Client: One tyrosine stands out on the surface I am asking about. It sits in a strand of the target, among greasy side chains and a good many lysines. The target is the RelE toxin of an addiction module from Campylobacterota, a family best known for cutting messenger RNA on the ribosome. This is the chain.
Target sequence: MAKIEYIPNFAKKIKKLNKKNKNLLNDIKELVKVLEKEPTTGIFLGNDIYKIRIANSSKHIGKRGGFRVITYYVDENEIIYLIEMYEKNSIENISIKKLTEIIEKEIINN
The binder is a 71-residue miniprotein that meets it with two helices, and this is where it starts.
Starting binder: MSYLEALKGFKSSNDRMNYVAEGIFKGMDKAKEEARKRFKRLGFSEEEVEKAVRKVERFYYRLLHILIRSN

Folding the sequences together gives this model.
């Protein structure tokens, strides 16, 4: 069964988003339950990177307008890394190039 | 959550979880600073110091995950 690991970038985003979204940790709990059963949940972006849309229960916003969570999962390692989290239409939307740089810095060259 | 902490008037398990998560983040910051000071004083290289700090971070991130998953 795959393990969930939070990387520094993700933990920083949880801390920031939780200030404005007090039910955030419950939203993450539900996501983690899904990922434990289906590690490749979401849309494949290439390079073992996935994007998952989840509701923002704090503001009663469904998956379409809620949060985006980026994961990194290599089947042989059985570890699901939670990489990034942001709101829809956030100016902090992350390109594939930047996601790759985060993975290299915080997982591969860690 | 202790009986005494429940008497402090947490309104929901969500409020309690957020309170504990804040403590984890604050505890992590303190532990990272203490590890950095100790390893620098003992003469470790900057690379070795940062490796030790990252181990502290990983410990606290696991605690955060346990909190979230278990509540």
């Amino acid at each position: 069964m795959a393990k969930i690991e939070y990387i520094p970038n993700f933990a920083k985003k949880i801390k920031k988003l939780n200030k404005k979204n007090k039910n955030l940790l419950n939203d993450i709990k539900e996501l983690v339950k899904v990922l434990e059963k289906e590690p490749t949940t979401g849309i494949f972006l290439g390079n073992d990177i996935y994007k998952i849309r989840i509701a923002n229960s704090s503001k009663h916003i469904g998956k379409r307008g809620g949060f985006r969570v980026i994961t990194y999962y290599v089947d042989e390692n059985e570890i699901i890394y939670l990489i990034e989290m942001y709101e829809k239409n956030s100016i902090e939307n992350i390109s594939i190039k930047k996601l790759t740089e985060i993975i290299e810095k915080e997982i591969i060259n860690n | 959550m202790s009986y005494l902490e429940a008497l402090k008037g947490f309104k929901s398990s969500n409020d309690r979880m957020n309170y504990v998560a804040e403590g984890i983040f604050k505890g992590m910051d303190k532990a990272k600073e203490e590890a950095r000071k100790r390893f620098k004083r003992l003469g470790f290289s900057e690379e070795e110091v940062e490796k030790a700090v990252r181990k502290v971070e990983r410990f606290y991130y696991r605690l955060l995950h346990i909190l979230i998953r278990s509540n």

Consultant: The tyrosine is the target's Tyr6. The binder's second helix lies over it, with His65, Leu64 and Ile68 all touching it, while the first helix runs past the target's Lys15, Lys22 and Leu25. Every structure and every outcome we discuss is calculated; nothing here has been measured at the bench.

Client: Then the starting binder is the parent. Round one puts aspartate in place of Asn18 and aspartate in place of Arg69. Asn18, on the first helix, hydrogen-bonds to the target's own Asn18 and to the backbone of its Lys22. Arg69, near the end of the second helix, packs on the target's Glu36 and forms a salt bridge with it. How does this double swap alter the interaction?

Consultant: The interaction is predicted to be strongly diminished, so the parent stays. The model settles on no trustworthy placement, which leaves no new contacts to read. A likely contributor is charge: aspartate at 69 would set negative against negative at Glu36. The two swaps can't be separated.

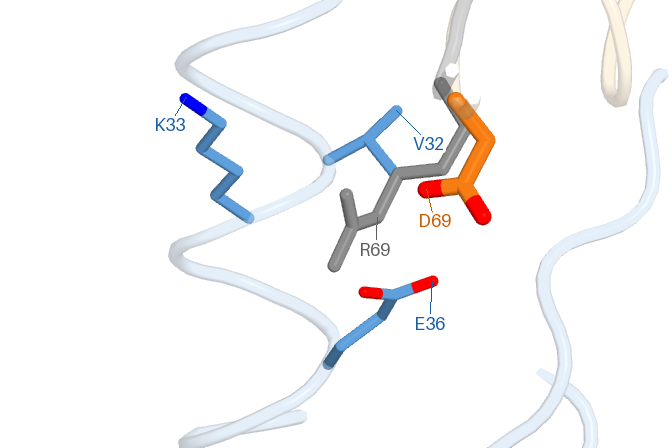
Close-up of aspartate in place of Arg69, with the old side chain in gray, the new one in orange and the target's Val32, Lys33 and Glu36 in blue. Here and below, any dashes link polar atoms that lie close in one sampled model; the discussion ignores those that don't recur across predictions.

Client: Round two is gentler at the same two positions: glutamine in place of Asn18, lysine in place of Arg69. The old contacts are the ones just described. Positive, negative or null for affinity?

Consultant: Negative, most likely, by a plain margin, and the parent is unchanged. Gln18 is modelled with the same two hydrogen bonds, and Lys69 keeps the salt bridge to Glu36 but loses the packing against it. That lost packing is the only visible difference, and it may not be the whole explanation.

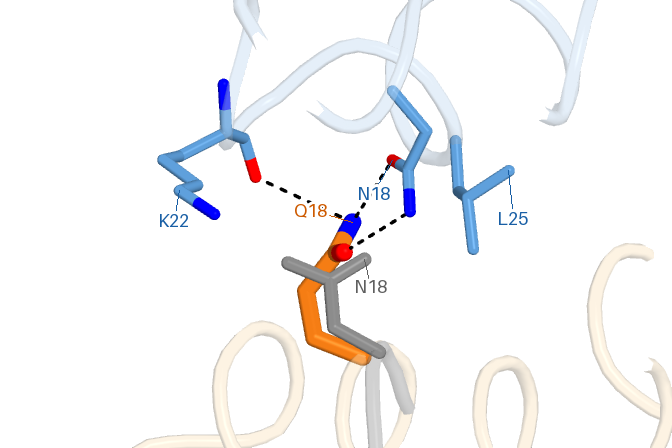
Close-up of glutamine in place of the binder's Asn18, with the target's Asn18, Lys22 and Leu25.

Client: Round three puts methionine in place of Phe25 and arginine in place of Tyr61. Phe25, on the first helix, lies on the target's Lys15. Tyr61, on the second, covers Ile7, Pro8 and Ala11. Should this variant be considered a downgrade from the parent?

Consultant: Yes, a large downgrade by prediction, and neither swap is kept. Again no reliable pose emerges. Arginine brings a charge to a mostly greasy patch, which probably doesn't help, though the loss of the aromatic ring at 25 could matter as well.

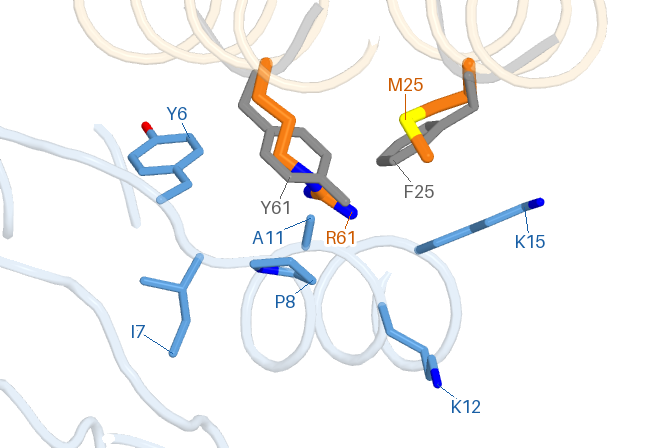
Close-up of arginine in place of Tyr61 and methionine in place of Phe25, laid onto the earlier design's pose, with the target's Tyr6, Ile7, Pro8, Ala11, Lys12 and Lys15.

Client: Round four puts lysine in place of Asp29 and histidine in place of Leu64. Asp29, late in the first helix, only grazes the target's Lys15 here. Leu64 packs on Tyr6. What is the net effect on binding?

Consultant: A large net loss in predicted binding, so the parent holds. The model can't place this variant with confidence either. Lysine at 29 would face the target's Lys15 with like charge, a plausible part of the problem, but histidine at 64 changes at the same time.

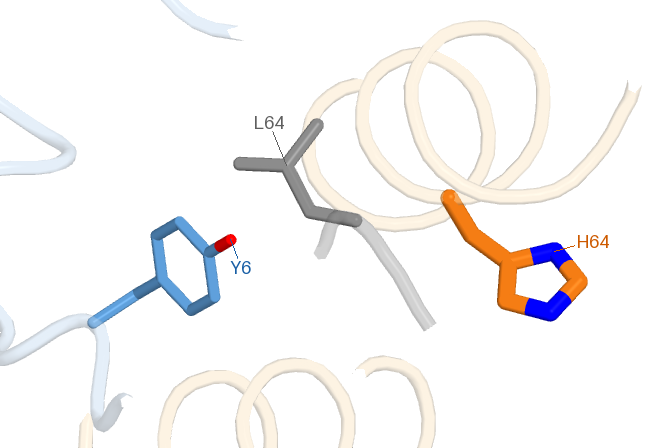
Close-up of histidine in place of Leu64, with the target's Tyr6.

Client: Round five puts leucine in place of Met17 and tryptophan in place of Phe25. Met17, on the first helix, packs on the target's Leu25 and Asn26, and Phe25 still lies on Lys15. Would this pair compromise the hold on the target?

Consultant: Unlikely; the hold is predicted to tighten, by a plain margin. Leu17 now packs on Leu25 alone, while Trp25 covers Lys15 and reaches the target's Asn18. The larger aromatic surface may help, but the pair doesn't show which swap earns the gain. Both are carried forward, so the parent now has Leu17 and Trp25.

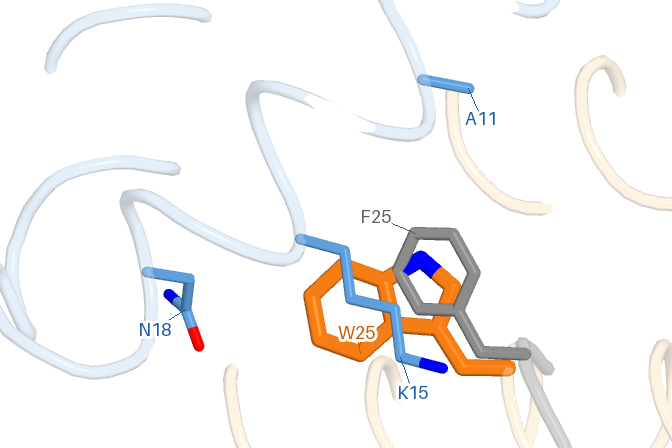
Close-up of tryptophan in place of Phe25, with the target's Ala11, Lys15 and Asn18.

Client: Round six puts tryptophan in place of Asp29 and valine in place of Leu64. In the new parent Asp29 forms a salt bridge with Lys15, and Leu64 packs on Tyr6. Characterise the effect on binding.

Consultant: Unfavourable: binding is predicted to suffer badly, and the parent stays. Neither new side chain holds a steady contact with the target. Nearby, Asn14 loses its hydrogen bond to Asn26, and His65 loses its bond to Tyr6 and its packing on Val32. The backbone of Ser70 gains a hydrogen bond to Lys29. Losing the charge pairing at Lys15 probably contributes, alongside the shorter side chain at 64.

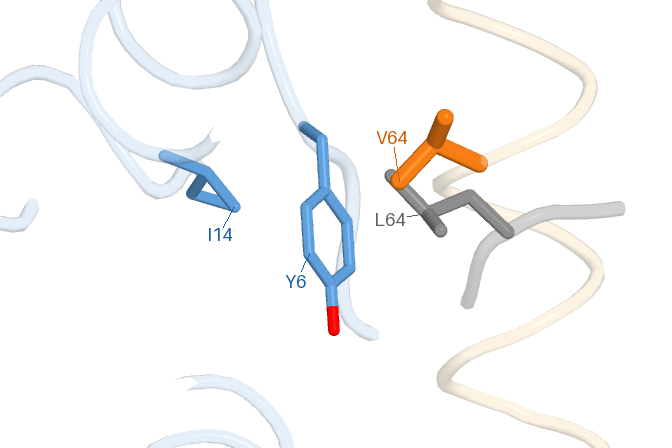
Close-up of valine in place of Leu64, with the target's Tyr6 and Ile14.

Client: Round seven trims two greasy residues: alanine in place of Leu17 and valine in place of Ile68. Leu17 packs on Leu25. Ile68, on the second helix, packs on Tyr6, Leu25, Ile28 and Lys29. How is the interaction altered?

Consultant: It is predicted to be left about as it was, so the parent isn't replaced. Ala17 just brushes Leu25, and Val68 keeps only Ile28 and Lys29. Leu64 picks up Ile14, while Arg69 no longer packs on Glu36. Both new residues are still nonpolar, which may be why the trimming is tolerated.

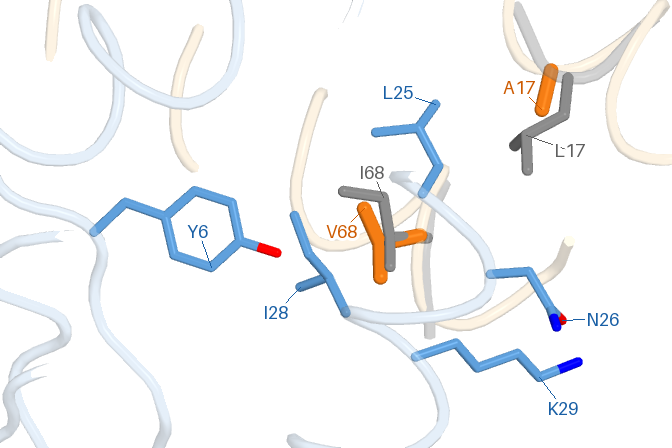
Close-up of valine in place of Ile68 and alanine in place of Leu17, with the target's Tyr6, Leu25, Asn26, Ile28 and Lys29.

Client: Round eight returns to Asn18, with aspartate in its place, and adds tyrosine in place of Arg58. Asn18 still makes its two hydrogen bonds. Arg58, on the second helix, hardly meets the target's Asn110. Positive, negative or null?

Consultant: Negative, most likely, by a plain margin, and the parent remains. Tyr58 gains a good deal: packing on Pro8, a hydrogen bond to the backbone of Glu106 and another to Asn110. Arg54 also reaches Pro8, and Asn14 trades its bond to Asn26 for one to Asn23. Asp18, however, keeps only passing contact with Asn18, Lys22 and Leu25. The loss of its hydrogen bonds probably outweighs the gains.

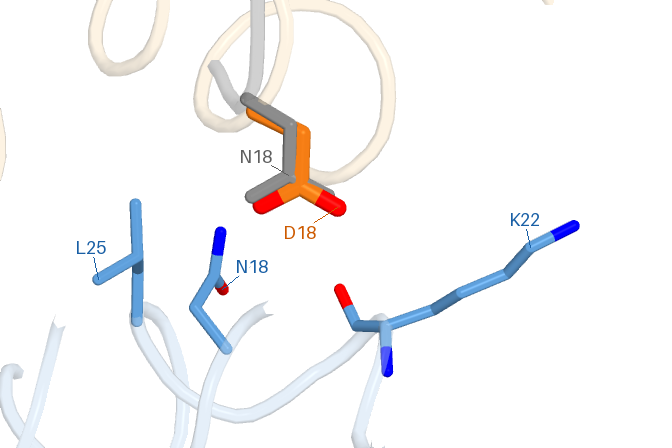
Close-up of aspartate in place of the binder's Asn18, with the target's Asn18, Lys22 and Leu25.

Client: Round nine puts glutamate in place of Leu17 and asparagine in place of Asp29. Leu17 packs on Leu25, and Asp29 has its salt bridge with Lys15. Is this a downgrade?

Consultant: Yes, a large one by prediction, and the parent stands. Glu17 only skims Leu25 and Asn26, and Asn29 has slight contact with Lys15 and no salt bridge. A charge beside a leucine and a charge removed from beside a lysine both look unfavourable, and their shares can't be told apart.

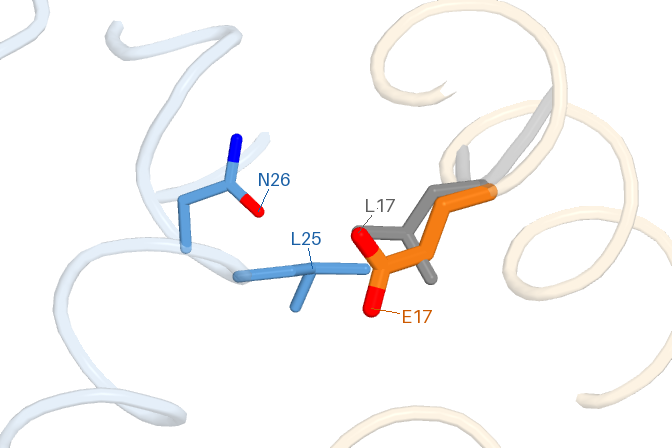
Close-up of glutamate in place of Leu17, with the target's Leu25 and Asn26.

Client: Round ten puts phenylalanine back in place of Trp25 and threonine in place of Tyr61. Trp25 packs on Lys15 and Asn18, and Tyr61 on Pro8 and Ala11. What is the net effect on binding?

Consultant: Essentially none is predicted, so the parent keeps its place. Phe25 packs on Ile14 and Lys15, and Thr61 on Tyr6, Ile7, Pro8 and Ala11. Glu57 gains Pro8, Arg58 gains Asn110 and Leu64 gains Ala11, but His65 loses both its hydrogen bond to Tyr6 and its packing on Val32. Those gains and losses may roughly cancel.

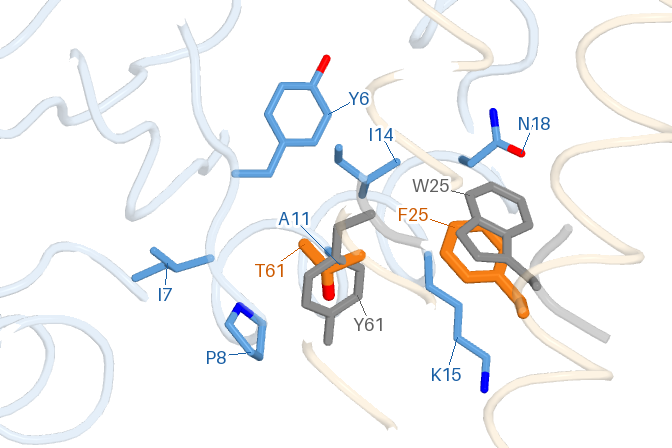
Close-up of threonine in place of Tyr61 and phenylalanine in place of Trp25, with the target's Tyr6, Ile7, Pro8, Ala11, Ile14, Lys15 and Asn18.

Client: Round eleven puts phenylalanine in place of Asn18 and proline in place of Arg54. Asn18 has its usual two hydrogen bonds. Arg54, early in the second helix, has only a glancing contact with Asn110. Would this compromise the hold?

Consultant: Yes, it is predicted to compromise it badly, and neither swap is adopted. Phe18 packs on Asn18 and Lys22 but gives up the hydrogen bonds, and Pro54 makes no lasting contact. Asn14 gains a bond to Asn23, and Trp25 gains Ile14. Proline fits poorly inside a helix, so the damage may come from there as much as from position 18.

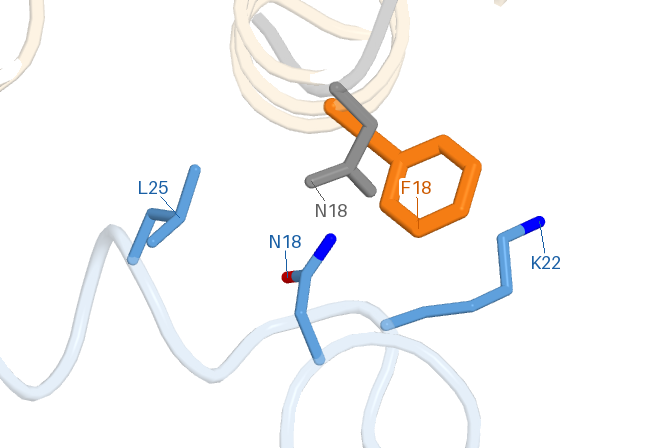
Close-up of phenylalanine in place of the binder's Asn18, with the target's Asn18, Lys22 and Leu25.

Client: Round twelve puts phenylalanine in place of Trp25 and phenylalanine in place of His65. Trp25 packs on Lys15 and Asn18. His65 packs on Ile4, Tyr6 and Val32 and hydrogen-bonds to Tyr6. Characterise the effect.

Consultant: Unfavourable: a large loss of binding is predicted, and the parent is kept. Phe25 holds the same two neighbours, but the whole pose shifts. Phe65 now packs on Tyr6, Phe10, Ala11 and Ile14, without the hydrogen bond. Asn18 loses its bond to the target's Asn18, Tyr61 loses Pro8 and Leu64 loses Tyr6. New contacts appear from Asn14 to Asn23, Met28 to Lys15 and the Ser70 backbone to Lys29. Since phenylalanine at 25 was tolerated beside Thr61, suspicion falls on position 65, where the ring can't replace histidine's hydrogen bond.

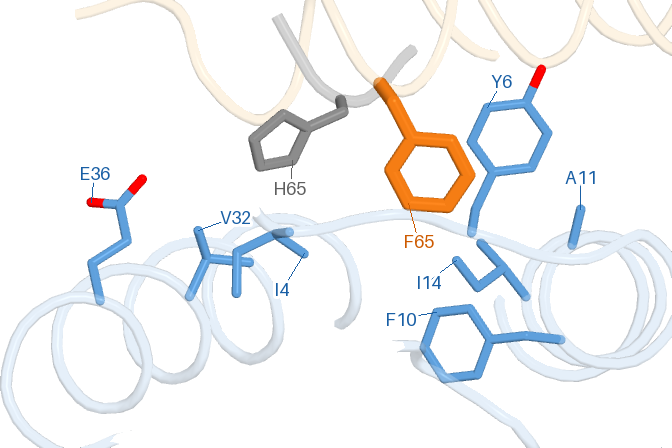
Close-up of phenylalanine in place of His65, with the target's Ile4, Tyr6, Phe10, Ala11, Ile14, Val32 and Glu36.

Client: Round thirteen puts phenylalanine in place of Arg54 and glutamate in place of Ile68. Arg54 scarcely meets Asn110, and Ile68 packs on Tyr6, Leu25, Ile28 and Lys29. How is the interaction altered?

Consultant: It is predicted to be greatly diminished, so the parent is untouched. The model finds no dependable pose. Glutamate would put a charge where isoleucine sits among largely greasy neighbours, a likely cause, though Phe54 isn't cleared.

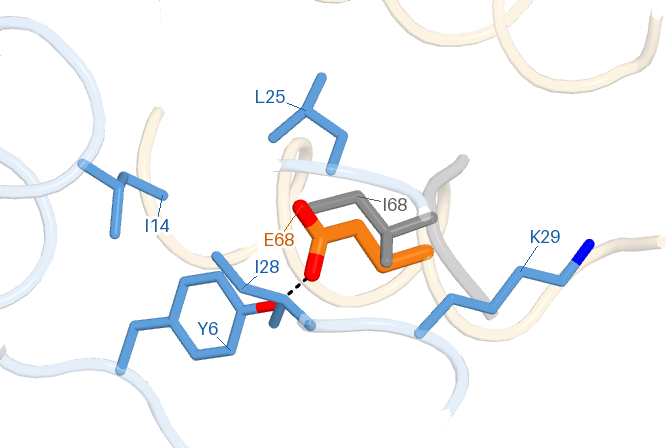
Close-up of glutamate in place of Ile68, with the target's Tyr6, Ile14, Leu25, Ile28 and Lys29.

Client: Round fourteen puts phenylalanine in place of Trp25 and alanine in place of Tyr61. Trp25 packs on Lys15 and Asn18, and Tyr61 on Pro8 and Ala11. How do you rate it for affinity?

Consultant: Positive, most likely, by a plain margin. Phe25 packs on Ile14, Lys15 and Asn18. Ala61 touches only Tyr6, while Glu57 gains Pro8 and Arg54 packs on Lys105 despite the like charge. With the same phenylalanine, threonine at 61 only broke even, so alanine looks the better choice there, although the contacts don't say clearly why. Both swaps are carried forward: the parent now has Leu17, Phe25 and Ala61.

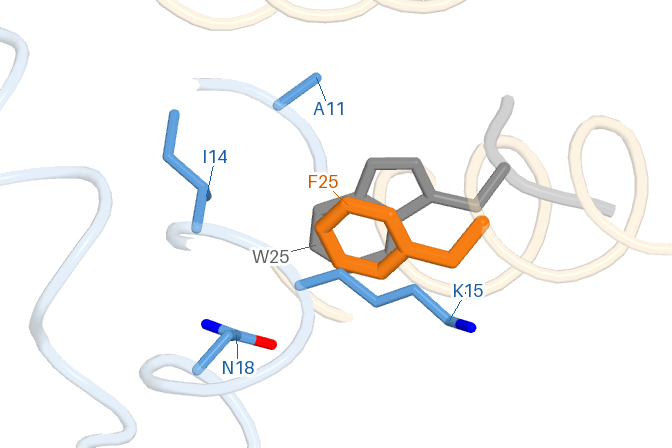
Close-up of phenylalanine in place of Trp25, with the target's Ala11, Ile14, Lys15 and Asn18.

Client: Round fifteen puts tryptophan in place of Ala21 and valine in place of His65. Ala21, on the first helix, hardly touches Leu25. His65 has its packing on Ile4, Tyr6 and Val32 and its bond to Tyr6. Is this a downgrade?

Consultant: Yes, a large one by prediction, and the parent stays. Trp21 packs on Ile14, Asn18, Leu25 and Ile28 and hydrogen-bonds to Asn18. Glu22 also bonds to Asn18, Asp29 packs on Lys15 and Ile68 reaches Val32. But the binder's Asn18 loses both its hydrogen bonds, Asn14 loses its bond to the Lys22 backbone, and Val65 packs only on Glu5 and Tyr6. The bulky tryptophan may be displacing those polar contacts, while valine can't supply histidine's.

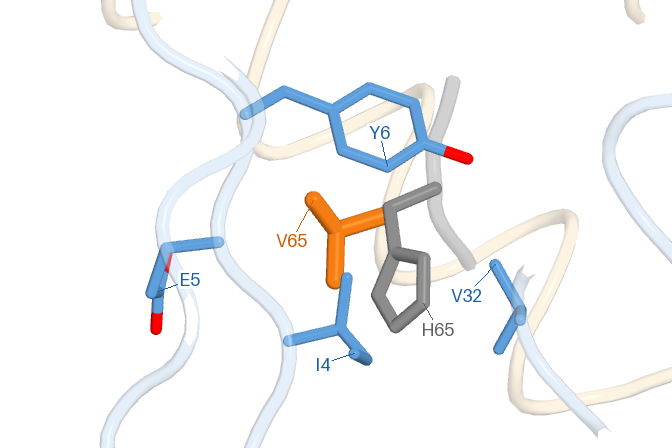
Close-up of valine in place of His65, with the target's Ile4, Glu5, Tyr6 and Val32.

Client: Round sixteen puts glutamate in place of Leu17 and lysine in place of Ile68. Leu17 packs on Leu25, and Ile68 on Tyr6, Leu25, Ile28 and Lys29. What is the net effect?

Consultant: A large net loss in predicted binding, with the parent retained. No believable pose comes out. Both swaps put charge where the parent has greasy contact, which probably costs binding, but the blame can't be divided.

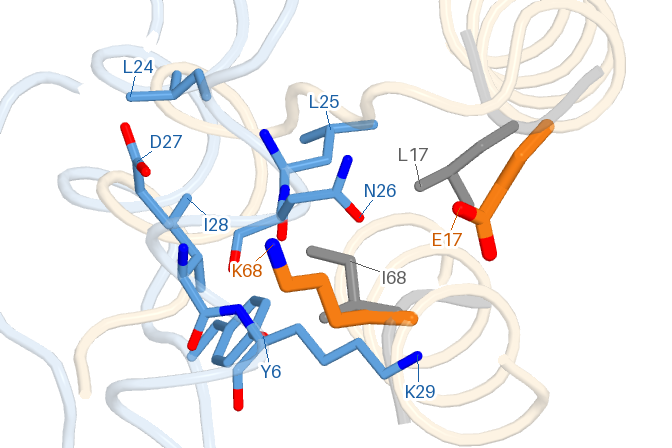
Close-up of lysine in place of Ile68 and glutamate in place of Leu17, laid onto the earlier design's pose, with the target's Tyr6, Leu24, Leu25, Asn26, Asp27, Ile28 and Lys29.

Client: Round seventeen puts lysine in place of Arg54 and serine in place of Asn71. Arg54 packs on Lys105 with like charges close together. Asn71, at the chain's end, hydrogen-bonds to Lys29 through its backbone. Would this compromise the hold?

Consultant: Unlikely; the hold is predicted to stay about the same, so the parent isn't replaced. Lys54 packs on Pro8 and forms a salt bridge with Glu106, still close to Lys105. Ser71 keeps the backbone bond. Phe25 loses Asn18, and Glu57 loses its packing and salt bridge with Lys12. One salt bridge gained for one lost may explain the even result.

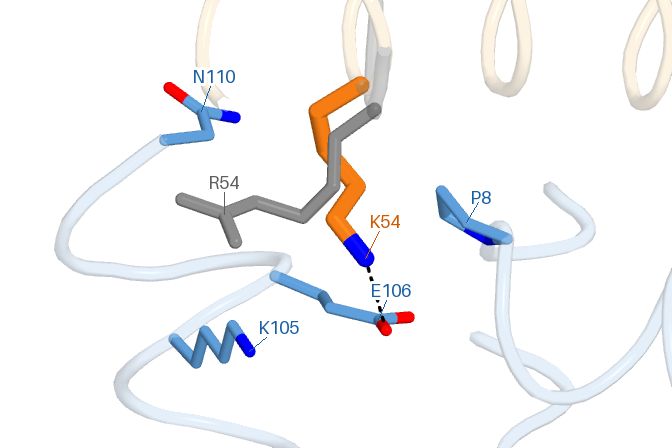
Close-up of lysine in place of Arg54, with the target's Pro8, Lys105, Glu106 and Asn110.

Client: Round eighteen puts phenylalanine in place of Glu57 and isoleucine in place of Leu64. Glu57, on the second helix, packs on Pro8 and Lys12 and forms a salt bridge with Lys12. Leu64 packs on Tyr6 and Ile14. Characterise the effect.

Consultant: Unfavourable: binding is predicted to suffer, by a plain margin, and the parent remains. Phe57 still packs on Pro8 and Lys12 but can't form the salt bridge, and Ile64 keeps Tyr6 and loses Ile14. Met28 and Asp29 now pack on Lys15. The missing charge pairing is a likely factor, with the change at 64 a possible second.

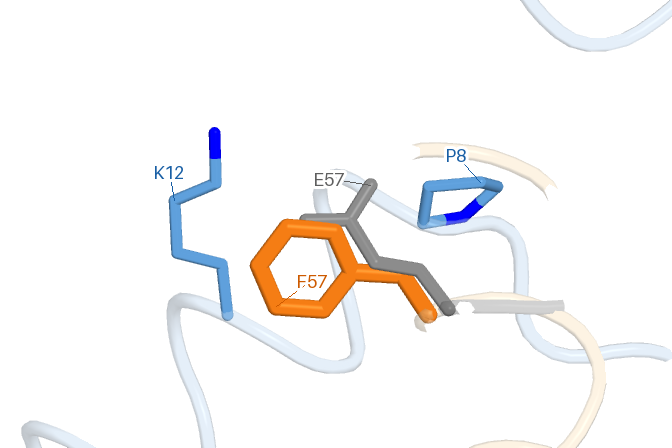
Close-up of phenylalanine in place of Glu57, with the target's Pro8 and Lys12.

Client: Round nineteen puts phenylalanine in place of Arg58 and leucine in place of Ile68. Arg58 now hydrogen-bonds to the backbone of Glu106 and packs on Asn110. Ile68 keeps its four neighbours. How is the interaction altered?

Consultant: It is predicted to be diminished, by a plain margin, and the parent stands. Leu68 touches the same four residues as before. Phe58 packs on Pro8 but loses the hydrogen bond and Asn110. Phe25 also loses Asn18, and Glu57 loses Lys12, while Arg62 pairs with Glu5, Leu64 reaches Ala11 and Ser70 bonds to Glu36. The lost polar contact at 58 is the likelier culprit, though not a proven one.

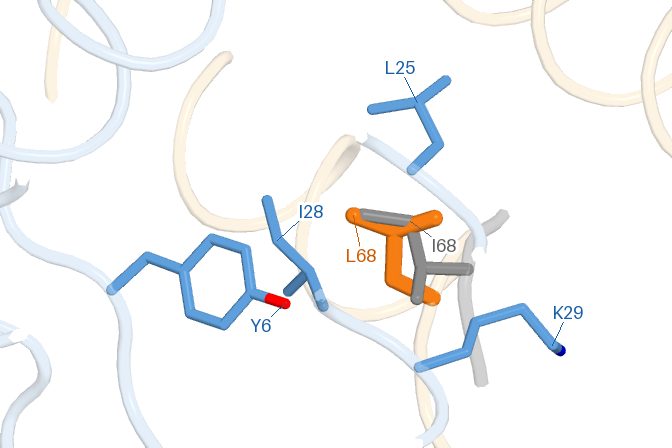
Close-up of leucine in place of Ile68, with the target's Tyr6, Leu25, Ile28 and Lys29.

Client: So which design finishes best?

Consultant: The parent from round fourteen, predicted to bind better than the start. It differs from the start by leucine in place of Met17 and alanine in place of Tyr61; position 25 went to tryptophan and came back to phenylalanine.
Final binder: MSYLEALKGFKSSNDRLNYVAEGIFKGMDKAKEEARKRFKRLGFSEEEVEKAVRKVERFYARLLHILIRSN

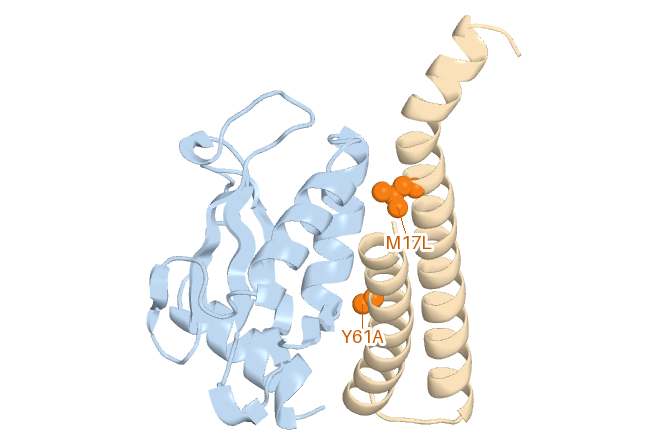
The whole final complex, with the target in pale blue, the binder in pale orange and the side chains that differ from the start as orange spheres.

Client: What does this target want from a binder, then?

Consultant: The predictions favor a greasy core with polar contacts placed around it. At the core, position 68 wants an uncharged aliphatic side chain: isoleucine is kept, valine broke even in its pair, and both charged versions failed badly. Position 17 is similar, with leucine in the best design, alanine tolerated and glutamate in two heavy losses. Leucine at 64 is the safest choice, since histidine, valine and isoleucine all came in losing pairs. Position 25 suits an aromatic over Lys15, and position 61 favors something small, with alanine ahead of threonine.

Client: And the polar positions?

Consultant: Keep His65, which both packs around Tyr6 and hydrogen-bonds to it; phenylalanine and valine each came with large losses. Keep Asn18, because aspartate, glutamine and phenylalanine all sat in losing pairs. Match charges: Asp29 to Lys15, Glu57 to Lys12, Arg69 to Glu36. Arg58 is worth keeping for Glu106 and Asn110, while position 54 accepts arginine or lysine.

Client: What should a designer avoid?

Consultant: Charges set among the greasy contacts, like charges facing each other at Lys15 or Glu36, and bulk that costs Asn18 its hydrogen bonds. Because the swaps came in pairs, most of these lessons are leanings rather than isolated effects, and all of them are still predictions.